# Nanobody substitutions against a bacterial mRNA interferase

The target was a bacterial mRNA interferase.

Target sequence: MLRGQIWLYRADPTVGDEIGKTRPCVIVSNDEIGVLRLKVVVPITGWSDVFAKIPWMVRIEPTSENGLSKLSVADGFQVRSVSEQRLIKQVGTVSEETIQELGLALAVVLNI

Starting nanobody, numbered sequentially along the chain: QVQLVESGGGLVQAGGSLRLSCAASGFTARYAKYHWYRQAPGKEREWVAAINSFTNRTHYADSVKGRFTISRDNAKNTVYLQMNSLKPEDTAVYYCNVLIIRRGGRIEDYWGQGTQVTVSS

Predicted structure:
Amino acid sequence: MLRGQIWLYRADPTVGDEIGKTRPCVIVSNDEIGVLRLKVVVPITGWSDVFAKIPWMVRIEPTSENGLSKLSVADGFQVRSVSEQRLIKQVGTVSEETIQELGLALAVVLNI
Amino acid sequence: QVQLVESGGGLVQAGGSLRLSCAASGFTARYAKYHWYRQAPGKEREWVAAINSFTNRTHYADSVKGRFTISRDNAKNTVYLQMNSLKPEDTAVYYCNVLIIRRGGRIEDYWGQGTQVTVSS
């Protein structure tokens, strides 16, 4: 489980506006952090053109390397720490450019 | 002050080409994302294309993918939209937009005044 990998994760149970069900996510946590069995992830959902101007949403087009089946977006506002036990299987890896854009998206979300 | 000035619009026959320009001035930023939007009469403004100034990744709406190309000239601080294989349904006012991400995460959103593109059948 490494930074930049896309994993299927079990989000349920969830509360309120949290993204639920089983869906892909991008691991964004630093690989050198390993004391607890946690990962920081950004959930992935389907693309809509209304997301084009949202600065914390990062578009991900399907490739053989990332294993996605449709136009998608990583939603930086849904960033969360999860138990590794929620991570079911790896489906792929995002590009270096995509992980850089996720870093910028999280900087917006966290005001840093 | 931030300014965006579009140019390159006009009248063109279906199947033809145009190149739009967006000259940007009045800012420096860690990160900016440029967009082209368009608005046809009686319709909502719709997203057309985007370019990320940090990664140079480009994205396109399905309706224009394969026909339009967004690009950027850093030296001129100018964003382009090359429009090929134009169709009557591409007729619209085309707007340049920039989202500027400042140090400290502040987000600024600016629009140009638009340039008319008319595609005759």

All structures and changes in binding described here were computed, and none was measured.

## 1. Thr55→Asn

Thr55, in the binder's CDR2, lay against Glu97 and Glu101 on a target helix and hydrogen-bonded to Glu101. Replacing it with asparagine was predicted to impair binding, so the starting design remained the reference.

Asn55 only grazed the two glutamates. The binder's Asn52 also lost its packing against target Glu101, although Phe54 reached target Gln100. Threonine's short, branched side chain probably placed a hydrogen-bond donor where asparagine could not.

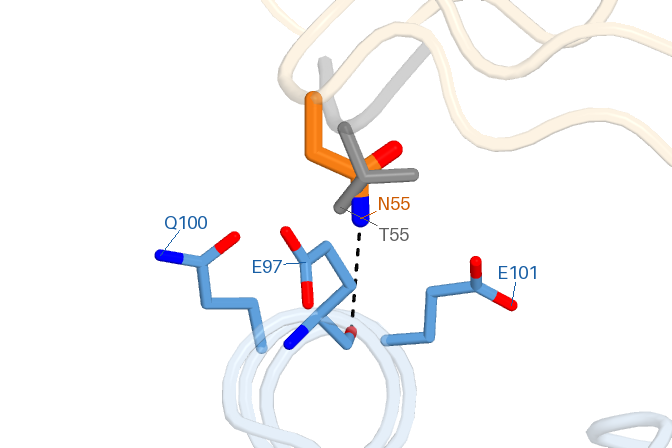
Thr55→Asn is shown beside target Glu97, Gln100 and Glu101, with the old side chain gray, the new one orange and target residues blue. Only one of the repeated predictions is pictured each time, with dashes for its possible hydrogen bonds; only those that persist from model to model count as bonds in the text.

## 2. Gly105→Leu

Gly105, in CDR3, made only glancing contact with target Asn111. With leucine there, predicted affinity fell sharply, and the substitution was dropped.

The variant could not be placed reliably on the target, leaving no contacts to interpret. The loop may have needed glycine's backbone freedom, or lacked room for a side chain.

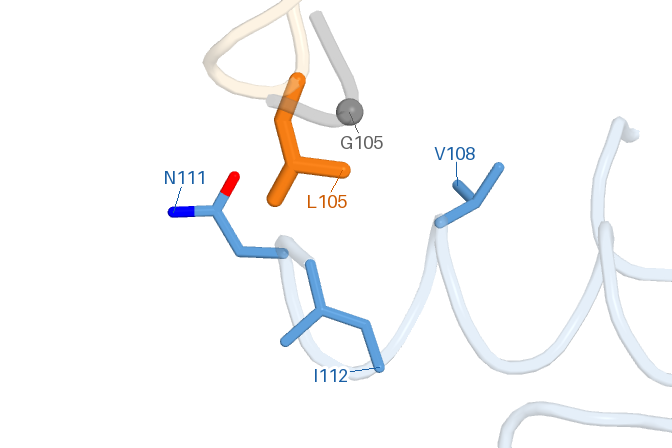
Gly105→Leu is shown with target Val108, Asn111 and Ile112.

## 3. Ile101→Val

The binder's Ile101, in CDR3, rested on target Pro55 and Val108. Shortening it to valine was disfavored by the calculation, and isoleucine stayed.

Val101 kept the contact with Val108 but no longer reached Pro55, and the binder's Asn97 came away from target Lys53. Isoleucine's extra carbon probably helped it fill this nonpolar patch.

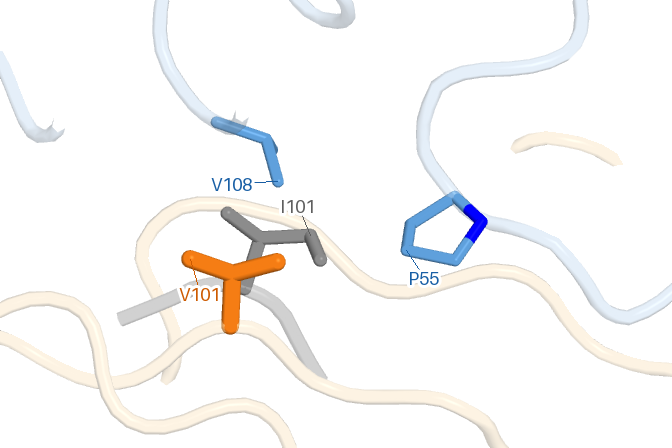
Ile101→Val is shown with target Pro55 and Val108.

## 4. Gly104→Phe

Gly104, in CDR3, just brushed target Asn111. Phenylalanine at this position was predicted to improve binding, and the variant became the reference.

The ring made only light contact with Asn111 and Ile112 at the target's C-terminal end. Elsewhere, the binder's Ile101 gained packing against target Leu104, while Phe54 lost it. The benefit may have come from some added nonpolar cover or a resettled CDR3, but the contacts gave no clear explanation.

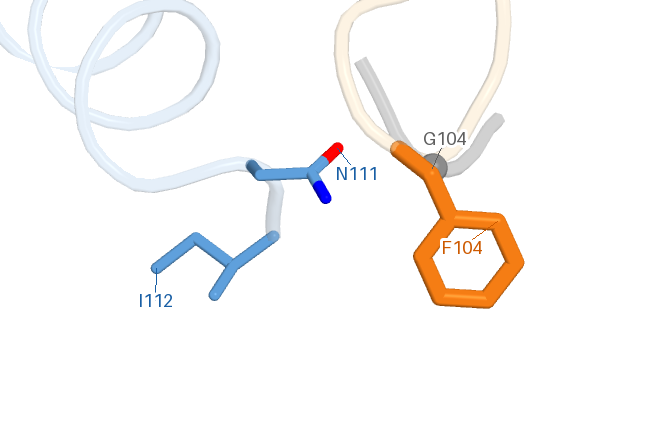
Gly104→Phe is shown with target Asn111 and Ile112.

## 5. Thr55→Tyr

The binder's Thr55, which sat against target Glu97 and hydrogen-bonded to Glu101, was changed to tyrosine. This was expected to hurt binding severely, and threonine was retained.

No dependable binding geometry emerged. Tyrosine also has a hydroxyl, but carries it much farther from the backbone, on a bulky ring. Together with the asparagine variant, this suggested that the site needed a compact donor of threonine's shape.

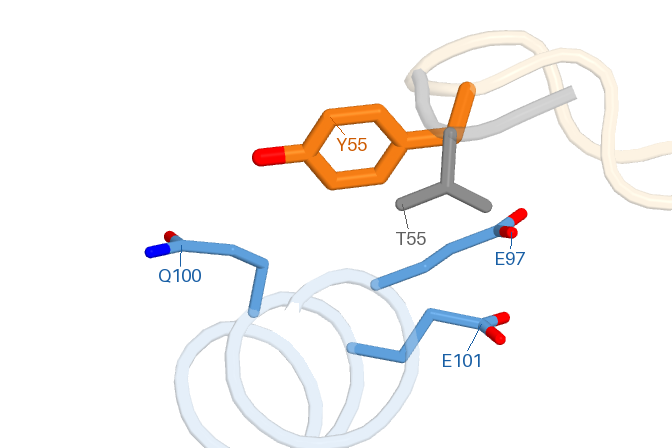
Thr55→Tyr is shown with target Glu97, Gln100 and Glu101.

## 6. Asp109→Asn

Asp109, in CDR3, formed a salt bridge with target Lys53. The calculation strongly disfavored its neutral counterpart, asparagine, and the reference was unchanged.

The variant's position on the target was uncertain. Because the two side chains are nearly the same size, the lost charge was the likeliest cause. In the starting complex, Lys53 was hemmed in by the binder's His35, Tyr37, Leu99 and Trp111, and a partly buried lysine usually benefits from an acidic partner.

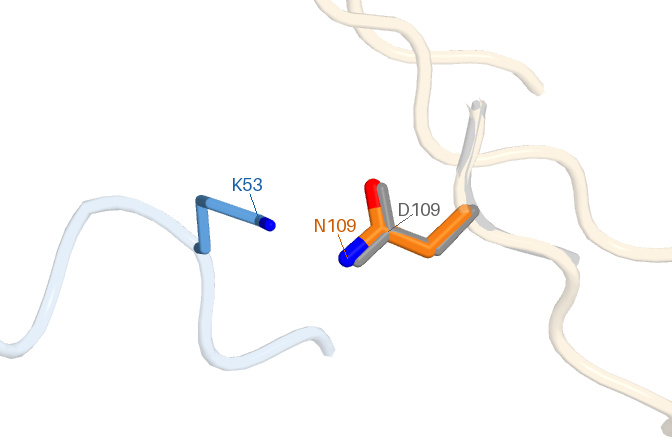
Asp109→Asn is shown near target Lys53, with the variant laid onto the reference's pose.

## 7. Asn52→Tyr

Asn52, in CDR2, touched target Glu101 and hydrogen-bonded to it. Substituting tyrosine left predicted affinity about the same, so asparagine stayed.

Tyr52 leaned on Glu101 without the hydrogen bond. The binder's Phe54 gained contact with target Glu101 and Leu104, and its framework Trp47 with target Arg59. The extra packing may have offset the lost bond.

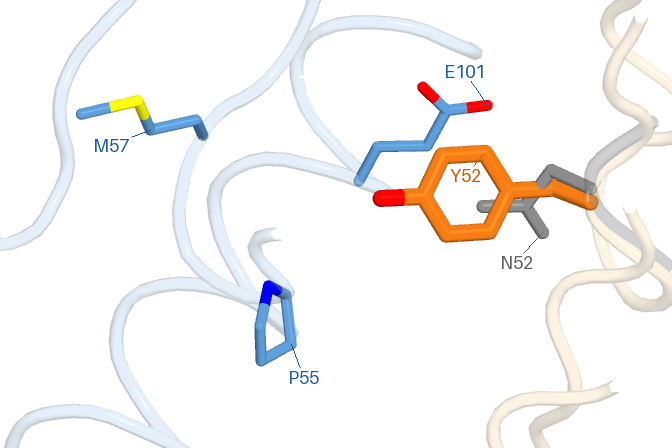
Asn52→Tyr is shown with target Pro55, Met57 and Glu101.

## 8. Ile100→Leu

Ile100, in CDR3, had no persistent contact with the target. Predicted affinity fell when it became leucine, and the variant was set aside.

Leu100 did not engage the target either, but its neighbors' contacts changed. The binder's Ile101 lost target Leu104, Phe54 regained it, and Leu99 picked up target Pro55. Isoleucine's branching close to the backbone may have helped shape CDR3, an indirect role that leucine could not fill.

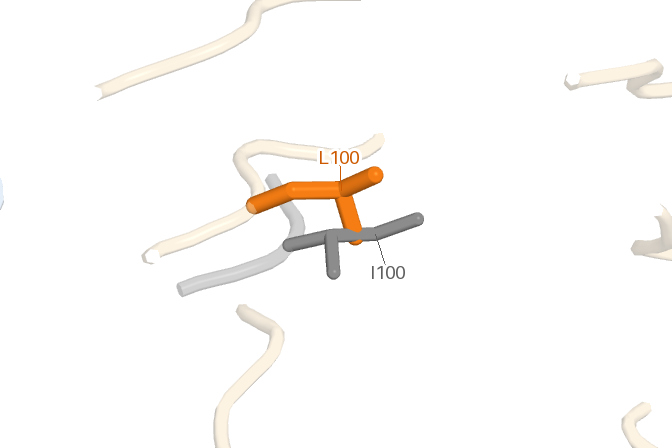
Ile100→Leu is shown, with no target residue close enough to be drawn.

## 9. Lys33→Arg

In the reference, Lys33 of CDR1 only skimmed target Ala52, Ile54 and Met57. Exchanging it for arginine was favored by the calculation, and this variant became the new reference.

Arg33 hydrogen-bonded to the backbone of target Ala52 and Ile54. Both residues are positively charged, so the gain probably came from geometry: arginine's flat guanidinium group spreads its donors widely enough to meet neighboring carbonyls along a loop.

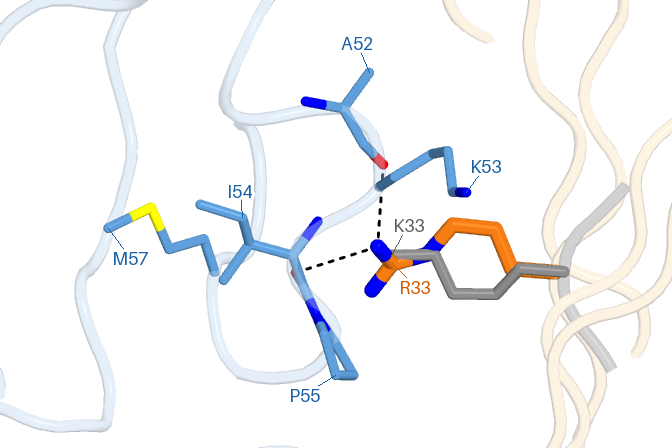
Lys33→Arg is shown with target Ala52, Lys53, Ile54, Pro55 and Met57.

## 10. Ile107→Val

Ile107, in CDR3, sat against target Pro55 and Val108. Trimming it to valine was expected to help binding, and the substitution was carried into the reference.

Val107 kept both contacts, and the binder's Arg33 gained a hydrogen bond to the backbone of target Met57. The smaller side chain may have let the surfaces settle closer together. Unlike the same shortening at binder position 101, this one cost no contact.

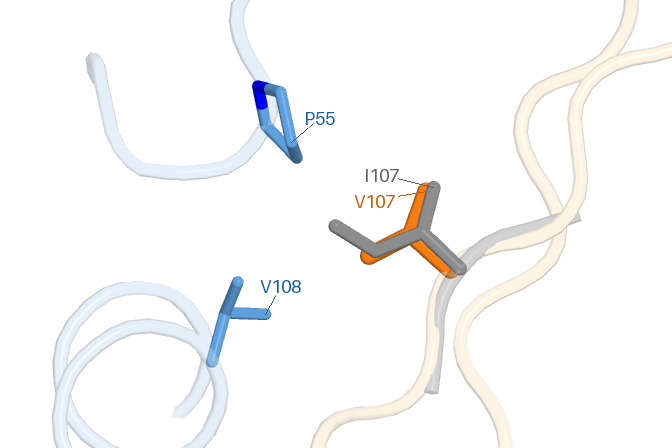
Ile107→Val is shown with target Pro55 and Val108.

## 11. Leu99→Glu

Leu99, in CDR3, lay against target Lys53. Glutamate in its place was predicted to impair binding greatly, and leucine was kept.

Glu99 preserved that contact and added a salt bridge to Lys53, but hydrogen bonds disappeared elsewhere: from the binder's Arg33 to the target's Met57 backbone, from His35 to the Ala52 backbone, and from His59 to Glu61. With binder Asp109 already pairing with the lysine, another acid probably cost more to bury than it returned. A new salt bridge did not make up for losing leucine's nonpolar fit.

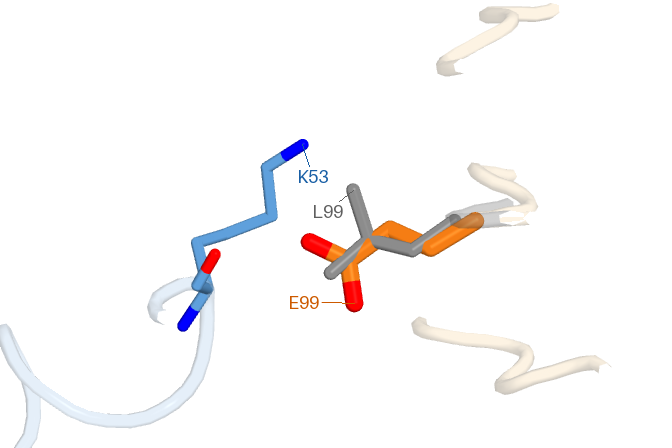
Leu99→Glu is shown with target Lys53.

## 12. Phe54→Leu

Phe54, in CDR2, covered Gln100, Glu101 and Leu104 on the target helix. The calculation was essentially indifferent to leucine here, and the reference kept phenylalanine.

Leu54 retained only a faint contact with Gln100. The ring's packing therefore seemed to contribute little, consistent with the way its contacts had come and gone in earlier variants.

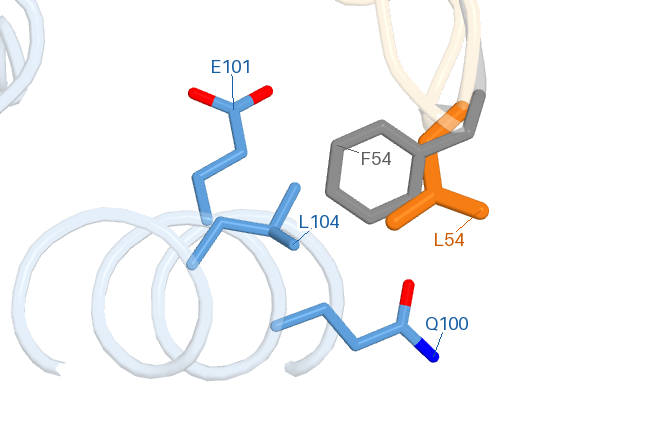
Phe54→Leu is shown with target Gln100, Glu101 and Leu104.

## 13. Arg33→Pro

The binder's Arg33 now hydrogen-bonded to the backbone of target Ala52, Ile54, Pro55 and Met57. With proline substituted, predicted affinity fell steeply, so arginine remained.

The modelled complex was too uncertain to read. Proline cannot donate hydrogen bonds, so it could not have replaced arginine's, and its ring may also have distorted the end of CDR1.

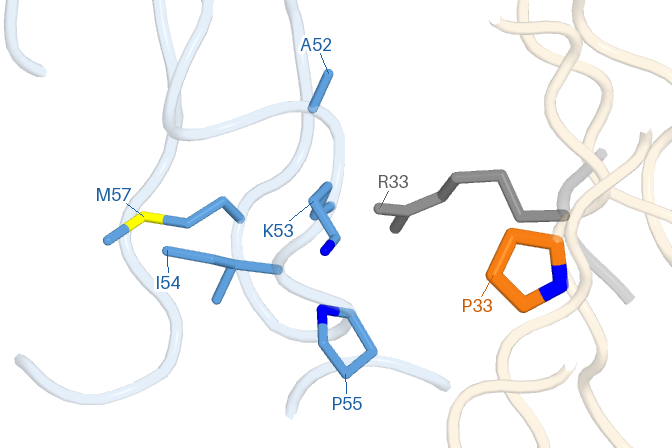
Arg33→Pro is shown with target Ala52, Lys53, Ile54, Pro55 and Met57.

## 14. Arg33→Asn

The same arginine, bonded to the target backbone between Ala52 and Met57, was replaced with asparagine. This was heavily disfavored by the calculation and was not carried forward.

Asn33 made no lasting contact with the target. The binder's His35 lost both its hydrogen bond and its packing with target Ala52, and His59 lost its bond to target Glu61, although Asn97 regained target Lys53. Asparagine has donors but was probably too short to deliver them, and it lacks the positive charge. Of the residues tried here, only arginine appeared to combine enough reach with a broad donor group.

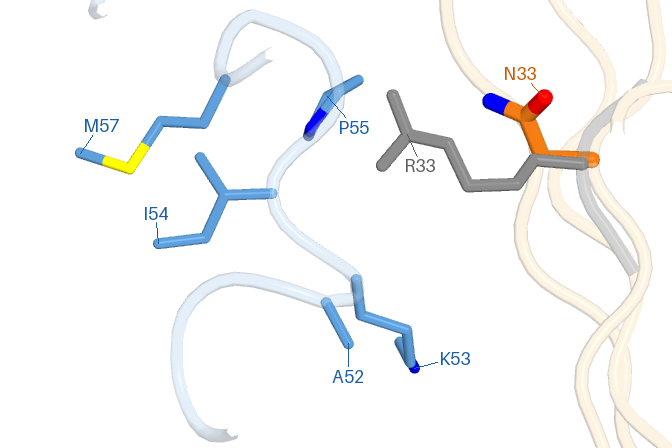
Arg33→Asn is shown with target Ala52, Lys53, Ile54, Pro55 and Met57.

## 15. Phe104→Met

By this stage the binder's Phe104 had settled against target Ile112. Methionine was predicted to make little difference to binding, and phenylalanine stayed.

Met104 made the same contact. A sizeable nonpolar side chain apparently served better than glycine here, whether or not it was aromatic.

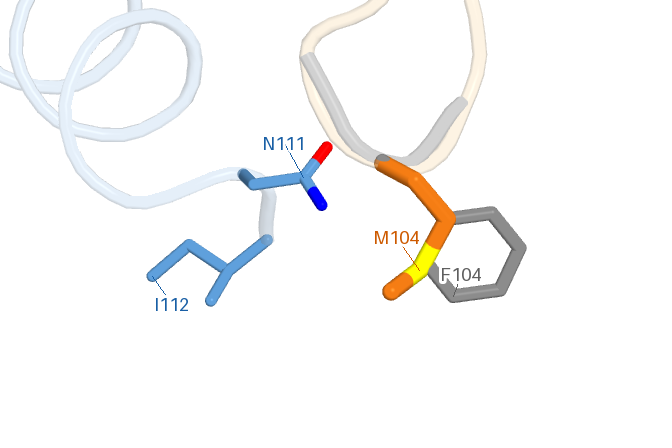
Phe104→Met is shown with target Asn111 and Ile112.

## 16. Leu99→Trp

The binder's Leu99, alongside target Lys53, was enlarged to tryptophan. The substitution was expected to hurt binding badly, and the reference stood.

Trp99 contacted target Pro55 instead of Lys53. The binder's His35 and Tyr37 also lost their packing against Lys53, and His35 lost that against target Ala52. The large ring probably disrupted the pocket around the lysine. Taken with the glutamate variant, this suggested that the position needed both moderate size and nonpolar character.

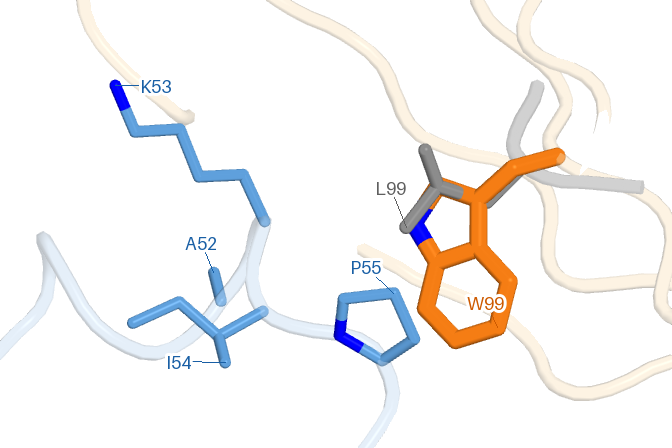
Leu99→Trp is shown with target Ala52, Lys53, Ile54 and Pro55.

## The final design and the target's preferences

The best design combined Lys33→Arg, Gly104→Phe and Ile107→Val. It was predicted to bind far better than the starting nanobody, and its interface was modelled with confidence.

Final sequence: QVQLVESGGGLVQAGGSLRLSCAASGFTARYARYHWYRQAPGKEREWVAAINSFTNRTHYADSVKGRFTISRDNAKNTVYLQMNSLKPEDTAVYYCNVLIIRRFGRVEDYWGQGTQVTVSS

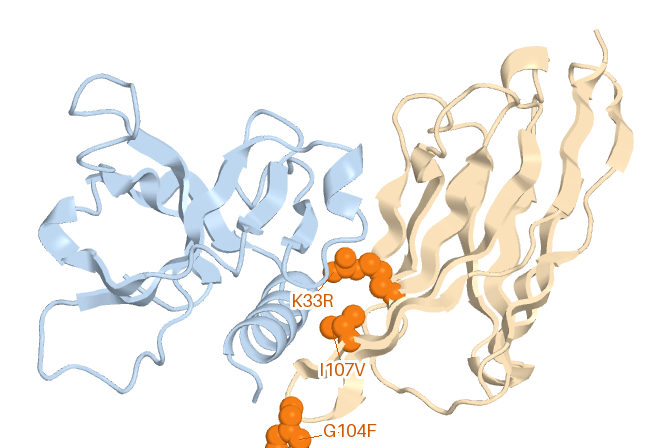
The whole final complex is shown with the target pale blue, the binder pale orange and the side chains that differ from the start as orange spheres.

The predictions favored a binder built around the target stretch from Ala52 to Met57. Its backbone was best met by arginine at binder position 33. Target Lys53 called for a negative charge at position 109 and a moderately sized nonpolar residue, leucine, at 99. The binder's His35, Tyr37 and Trp111 completed that pocket, though they were never varied.

On the target's nonpolar surface formed by Pro55, Leu104, Val108 and Ile112, the calculations preferred isoleucine at binder position 101, valine at 107, and phenylalanine or methionine at 104. By target Glu97 and Glu101 they favored a compact donor, threonine, at 55, alongside the unvaried Arg57 and its salt bridge to Glu101. Binder positions 52 and 54 each tolerated the alternative tried.

The changes to avoid in the binder, according to the predictions, were neutralizing Asp109, putting an acid or a large ring at 99, shortening Arg33 or Ile101, and exchanging Thr55 for a longer side chain. Ile100 and Gly105 were also best left alone, probably because they shaped CDR3 despite having little or no contact with the target.